User: The surface of FlgN from Selenomonas that this 88-residue minibinder covers is a set of helices plus a loop near the target's C-terminal end. What does the binder meet there? The starting sequences are these.
Target, FlgN: MLMWREMKEVMRALSSCYAELVRVSEAKHKALAAMDLKAIERAVKEEERFAAEIERLETRRKAALRVMAEKEAGIRPTMKMRELLAQCPDRRIAGELAALHEELDRRMKEVERFGERNTLLAEGALAAVTANLNRIGGTAAGASYGAGGKESVTRERRFDFKA
Binder, starting design: MNKLLKRLEKRLEKWQDDNSDNFEDVVEEFKETLDDEEVDELIEELKEENPDSKDVRELVFMIWMLKERRGRRKKKLKENMGDFPWKD

Predicted structure:
Amino acid sequence: MLMWREMKEVMRALSSCYAELVRVSEAKHKALAAMDLKAIERAVKEEERFAAEIERLETRRKAALRVMAEKEAGIRPTMKMRELLAQCPDRRIAGELAALHEELDRRMKEVERFGERNTLLAEGALAAVTANLNRIGGTAAGASYGAGGKESVTRERRFDFKA
Amino acid sequence: MNKLLKRLEKRLEKWQDDNSDNFEDVVEEFKETLDDEEVDELIEELKEENPDSKDVRELVFMIWMLKERRGRRKKKLKENMGDFPWKD
Repeated sequence: MLMWREMKEVMRALSSCYAELVRVSEAKHKALAAMDLKAIERAVKEEERFAAEIERLETRRKAALRVMAEKEAGIRPTMKMRELLAQCPDRRIAGELAALHEELDRRMKEVERFGERNTLLAEGALAAVTANLNRIGGTAAGASYGAGGKESVTRERRFDFKA
Repeated sequence: MNKLLKRLEKRLEKWQDDNSDNFEDVVEEFKETLDDEEVDELIEELKEENPDSKDVRELVFMIWMLKERRGRRKKKLKENMGDFPWKD
């Protein structure tokens, strides 16, 4: 019974972390849309923090499952959550774990959707910046005398590192 | 002007003179000559030199995005999600 309560605690903490990742992913989306690098950096640091916490919690979950498998003949250390819940002797705890399992699945899918959307937005922003910076290199007024008959683009402005 | 910024400036002048490569490819190639600390230093040098320049802000954005694209952070997040037993 002690490890079933540990499993419940870990699952609750995981769900909380994924809820925070959803919030951070939405903030990252807004920052990317505004090309606000400081806000993007803050969101990325928050993502890293919660990803590290999830890794620690997953280690705790695997450890709890291993102890359960050592003490209960019907439990394997590779068991999926659906199978594991069938082994829970307390119906109330089993119900709480089932609810947490469904909540986590929903939140993980939401984080994945935001991640995909944020990746597309980031690539689009990068492409737009690249196009703009390429025009600096290629914008010119003037004739050219290209060797071998090719025309060269004469640049009117240099990349300006100063105000 | 710091050493990293000066190196980048010379590379971009060559690119503008040659007009033979995509700007993003040139910046990515330059970035790969730097370790992670040097990339962060370059970003700070650019911000300090001309924080109000749109070109500088966009270049900083590009350098930062190229660093993050190849970073393990996206990979680590997916790895954590992929191993959960409830992800049937």

Advisor: It meets three regions. The target's loop offers two aromatic rings, Phe159 and Phe161, beside the positive Arg157 and Arg158. The binder's Leu5, Leu12, Leu46 and Leu59 cover the rings, while its Glu13 and Asp55 pair with the arginines. Next comes a greasy stretch of target helix, including Leu37, Ile40, Ala122, Leu126, Val129 and Leu133, met by the binder's Phe23, Phe61, Met62, Trp64 and Met65. Last, the binder's tail, with Trp86, reaches the target's His101, Leu104 and Met108. Structures and outcomes here are all computed, not measured, so experiments could disagree.

User: The first mutant carries Glu13Asp, on the binder's helix 1, and Trp64Phe, on its helix 4. How does it do?

Advisor: Computed binding goes up, and this mutant becomes the best design so far. Glu13 had a salt bridge with the target's Arg158; Asp13 makes no steady contact. Trp64 lay against Leu37, Ile40 and Glu41, with a hydrogen bond to Glu41. Phe64 gives up that bond, keeps all three neighbors and adds Val44, while the binder's Phe61 newly reaches Leu37 and Ile40. A smaller, wholly nonpolar ring probably suits this greasy patch, but the two swaps came together, so neither can claim the gain.

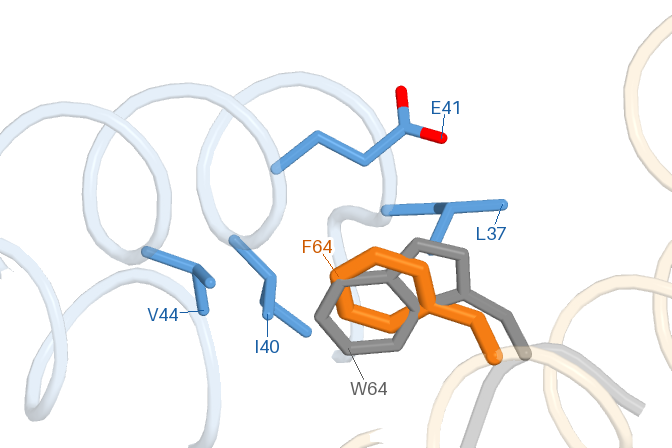
Trp64Phe, with the old side chain in gray, the new one in orange and target residues Leu37, Ile40, Glu41 and Val44 in blue. Only one of the repeated predictions is pictured each time, with dashes for its possible hydrogen bonds; some don't hold up in repeat predictions, and the text doesn't count them.

User: Starting from that design, what about Ser53Asn, in a loop, with Trp86Tyr, in the C-terminal tail?

Advisor: Predicted binding stays level, so the mutant is not carried forward. Neither Ser53 nor Asn53 has a steady target contact. Trp86 touches a broad group: Met11, Leu14, Arg61, Met81, His101, Leu104 and Met108. Tyr86 keeps only Arg61 and adds Lys62. The contacts don't explain why so large a loss shows no cost.

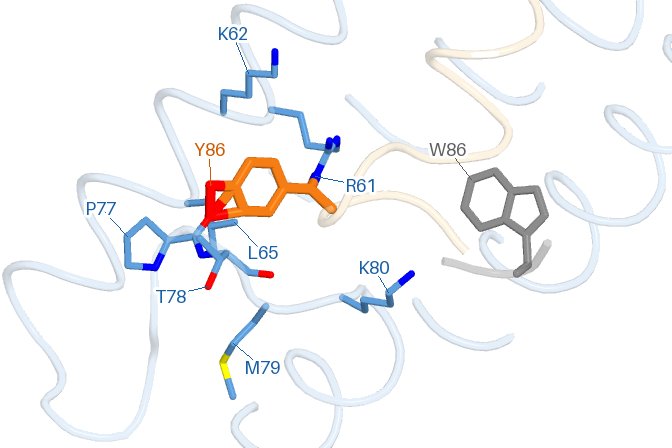
Trp86Tyr near target residues Arg61, Lys62 and Lys80, with the old binder laid onto the new pose.

User: And Glu9Asn with Asp18Tyr, both on helix 1?

Advisor: No real change in computed binding; the best design so far stands. Glu9 sits close to the target's Asp160, negative beside negative. Asn9 removes that clash of charge and rests on Phe161, which might be expected to help, yet no gain appears. Position 18 has no steady target contact as either Asp or Tyr.

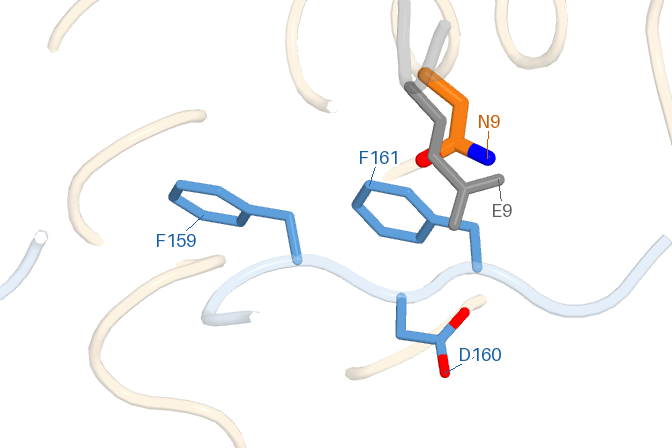
Glu9Asn beside target residues Phe159, Asp160 and Phe161.

User: Next is a mutant with Val60Trp, on helix 4, and Phe84Tyr, in the tail. Does either larger or more polar ring matter?

Advisor: Together they leave the modelled interface about as good as before, and the mutant is set aside. Val60 only grazes Leu37, whereas Trp60 lies against both Leu37 and Glu41. Phe84 sits on the target's Tyr18, Glu58 and Met108, but Tyr84 merely brushes Arg61. Contact gained at one site may offset contact lost at the other.

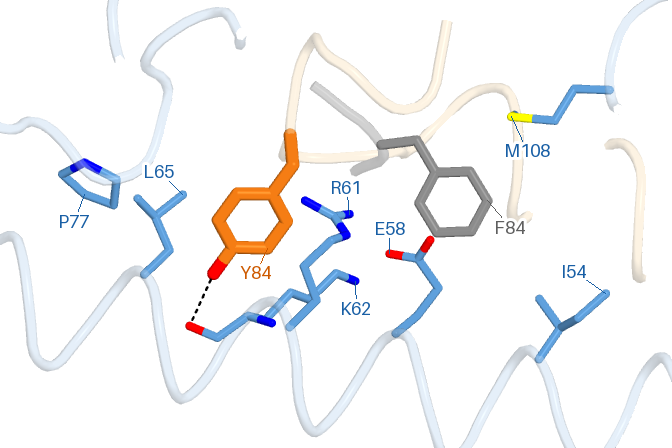
Phe84Tyr near target residues Glu58, Arg61 and Met108.

User: What happens with Phe23Gln, on helix 2, and Leu59Trp, on helix 4?

Advisor: The pair is predicted to diminish binding by a large margin, so it is dropped. Phe23 rests on Leu133, and its backbone hydrogen-bonds to Asn134; Leu59 covers Phe161. The mutant has no reliably predicted pose, so its new contacts can't be read. A polar Gln in a greasy site and a bulky Trp in place of Leu are both plausible causes, and this mutant can't separate them.

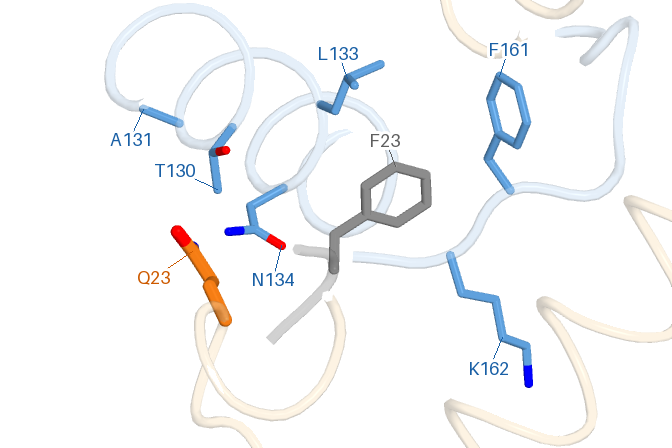
Phe23Gln near target residues Leu133 and Asn134, with the mutant laid onto the earlier design's pose.

User: Now Asp13Leu, on helix 1, and Phe64Leu, on helix 4. Position 64 has already been Trp and Phe; can it be Leu?

Advisor: Apparently it can, since computed binding holds steady, though without a gain to carry forward. Leu64 keeps Ile40 and Glu41 but loses Leu37 and Val44. Asp13 has no steady contact in this design, and Leu13 only skims Arg158. Leu64 is still nonpolar, which may be why the patch tolerates it.

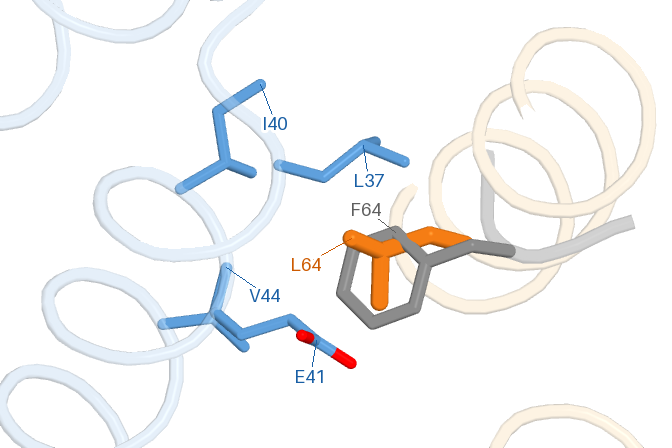
Phe64Leu against target residues Leu37, Ile40, Glu41 and Val44.

User: Try position 23 again, this time as Phe23Ile, together with Asn50Ser in a loop.

Advisor: The modelled interface improves, and this mutant replaces the best design so far. Ile23 keeps Leu133 and the backbone hydrogen bond to Asn134, and it also rests against Asn134 and Phe159. Asn50 had no steady contact; Ser50 just grazes Asp160. Nearby, the side chain of the binder's Glu9 now hydrogen-bonds to the backbone of Phe161. A compact nonpolar side chain seems to fit at 23, though the swap at 50 shares any credit.

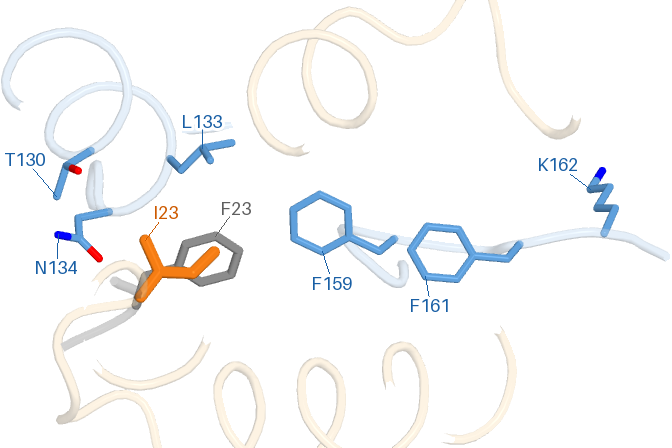
Phe23Ile beside target residues Leu133, Asn134 and Phe159.

User: From this new design, Glu9Met and Gln16Phe put two nonpolar side chains on helix 1, facing the target's loop. What follows?

Advisor: A large fall in computed binding, so neither swap is kept. The side chain of Gln16 hydrogen-bonds to the backbone of Glu156 and Arg158; Phe16 instead lies on Gly137, Arg158 and Phe159. Met9 still touches Phe161 but loses Glu9's hydrogen bond to that residue's backbone. The whole pose shifts, and the binder's Leu5 and Leu8 come off Phe161. Nonpolar side chains can't replace those side-chain hydrogen bonds, which probably contributes.

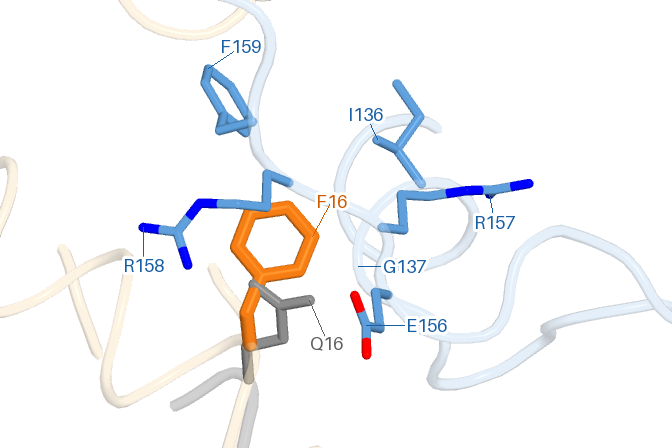
Gln16Phe near target residues Gly137, Glu156, Arg158 and Phe159.

User: Lys47Arg, on helix 3, and Met65Leu, on helix 4, are closer to like-for-like. How do they fare?

Advisor: Predicted binding is essentially unchanged, and the best design so far remains. Arg47 keeps the salt bridge that Lys47 makes with the target's Glu41. Met65 touches Leu32 and Ala122, while Leu65 moves to Ala125 and Leu126. Charge is preserved at one site and greasiness at the other, which fits the flat result.

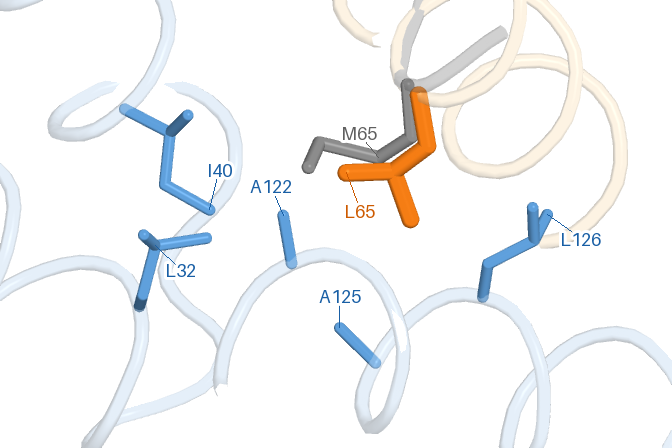
Met65Leu among target residues Leu32, Ala122, Ala125 and Leu126.

User: What about Asn22Ser, in the loop before helix 2, with Asp83Phe, in the tail?

Advisor: This mutant comes out even with the best design so far and doesn't displace it. Ser22 retains the hydrogen bond to Asn134 that Asn22 makes. Asp83 skims Glu58, Arg61, Lys62 and Thr78; Phe83 settles on Glu55 instead. The ring finds only an acidic neighbor there, not a greasy one, which may be why it adds nothing.

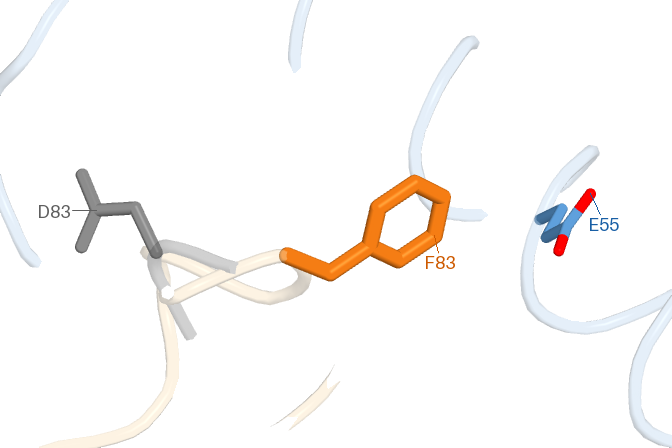
Asp83Phe near target residue Glu55, with the old binder laid onto the new pose.

User: Leu59Trp returns, now beside Val56Leu, one turn earlier on helix 4. Does the new partner change the picture?

Advisor: It does not: computed binding goes down sharply, and the mutant is rejected. Leu59 rests on both Phe159 and Phe161, and Val56 lightly touches the same two rings. Again the mutant yields no trustworthy pose, so there are no new contacts to compare. Leu59Trp is common to both steep losses, so its bulk is the likelier suspect, but it has never been tried alone.

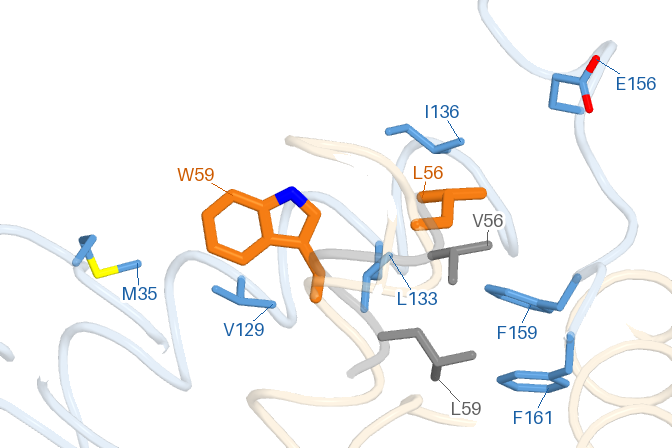
Val56Leu and Leu59Trp near target residues Phe159 and Phe161.

User: Next, Asp13Glu on helix 1 and Arg69His on helix 4. Both sites face charged target residues.

Advisor: The modelled interface deteriorates, so the best design so far is retained. In this design Asp13 has a salt bridge with Arg157; Glu13 only brushes Arg158. Arg69 has one with Glu123, which His69 scarcely reaches. Losing two charge pairs is a reasonable explanation, with the share of each unknown.

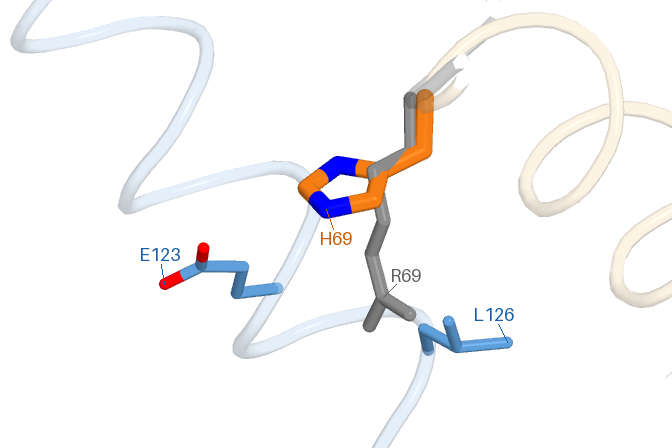
Arg69His near target residues Glu123 and Leu126.

User: How does the design take Leu12Tyr, on helix 1, and Lys54Arg, at the start of helix 4?

Advisor: Badly, though not drastically: the pair is predicted to diminish binding and is discarded. Leu12 lies on Phe159, but Tyr12 turns up on Leu133. Lys54 sits near the like-charged Arg135; Arg54 moves onto Arg158 and Phe159. The pose shifts, and Leu5 and Leu8 lose Phe161. A larger side chain with a polar hydroxyl may fit poorly at 12, but Lys54Arg could also be involved.

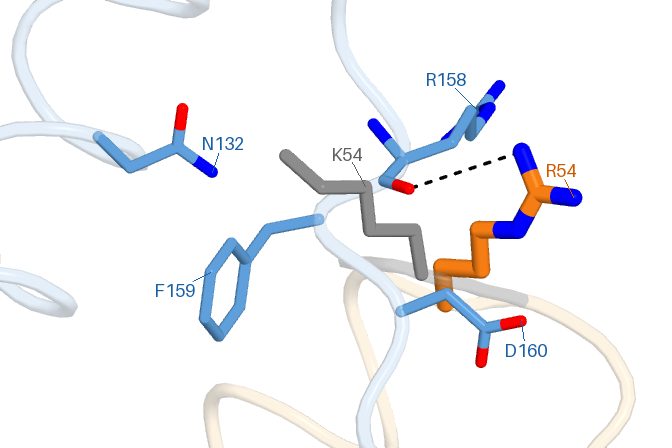
Lys54Arg near target residues Arg158 and Phe159.

User: Then Ser53Asp, in the loop, with another change in the tail, Trp86Leu?

Advisor: Computed binding is about equal, so nothing is carried forward. Position 53 stays without a steady contact. Leu86 keeps Met11, Leu104 and Met108 but leaves Leu14, Glu58 and Arg61. The nonpolar contacts that survive may be enough here.

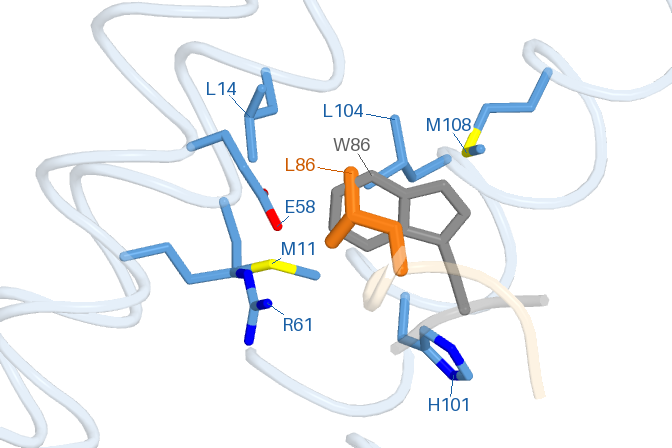
Trp86Leu near target residues Met11, Leu104 and Met108.

User: Asp83Phe again, now with Lys87Leu, also in the tail?

Advisor: The prediction barely moves, and the design stays as it was. Phe83 rests on Glu58 this time. Lys87 touches Met108, and its backbone hydrogen-bonds to Lys80; Leu87 keeps Met108, adds His101 and Asp105, and has its backbone bond to His101 instead. One set of contacts seems to stand in for the other.

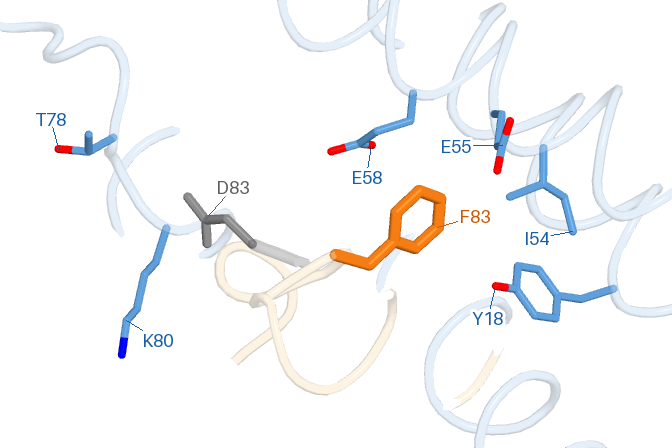
Asp83Phe near target residues Glu55, Glu58 and Thr78.

User: And Asp83Phe with Lys47Arg?

Advisor: Once more, no meaningful shift in predicted binding, and no replacement. Arg47 holds the salt bridge with Glu41 but also lies near the like-charged Lys38. Phe83 only skims Glu58, and the binder's Trp86 loses Met11 and Leu14. The preserved charge pair at 47 may help keep things level.

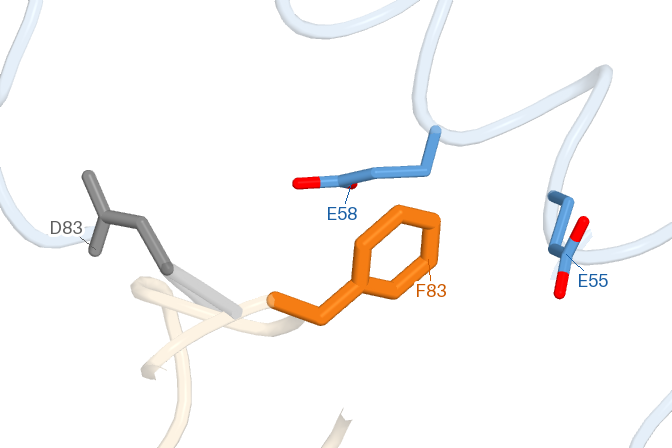
Asp83Phe near target residues Glu55 and Glu58, with the old binder laid onto the new pose.

User: Which design stands at the end, and how does it compare with the start?

Advisor: The mutant with Phe23Ile and Asn50Ser, built on Glu13Asp and Trp64Phe, is the overall best. Its computed binding is far better than the starting design's, and its interface is predicted with confidence.
Best design: MNKLLKRLEKRLDKWQDDNSDNIEDVVEEFKETLDDEEVDELIEELKEESPDSKDVRELVFMIFMLKERRGRRKKKLKENMGDFPWKD

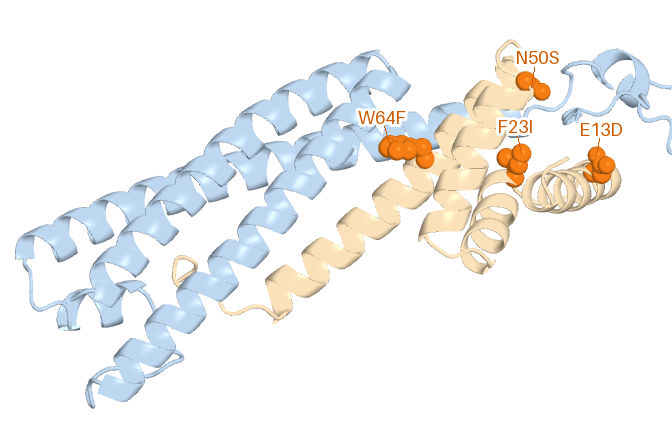
The whole complex, with the target in pale blue, the binder in pale orange and the side chains changed from the start as orange spheres.

User: So what does this target want from a binder?

Advisor: The predictions favor nonpolar side chains over the target's Phe159 and Phe161: Leu5, Leu8, Leu12, Leu46 and Leu59. Leu59 looks worth keeping, since both mutants with Trp there fall far, and Tyr at 12 is also suspect. Position 23 favors a compact nonpolar residue such as Ile, while Gln there belongs to a failed pair. Position 64 wants something greasy against Leu37, Ile40 and Val44: Phe is in the best design, and Leu holds level with it.

Around that core, polar and charged side chains matter. Gln16 reaches the loop's backbone, and Phe there is best avoided, though it was tested only alongside Glu9Met. Arg69 pairs with Glu123, and a positive residue at 47 pairs with Glu41. Asp13 can pair with Arg157, but Leu13 was tolerated in an earlier design, so that acid is helpful at most. The tail is more forgiving: changes at 83, 86 and 87 leave predicted binding level. The main things to avoid are extra bulk over the two phenylalanines and greasy replacements for side chains that hydrogen-bond to the loop.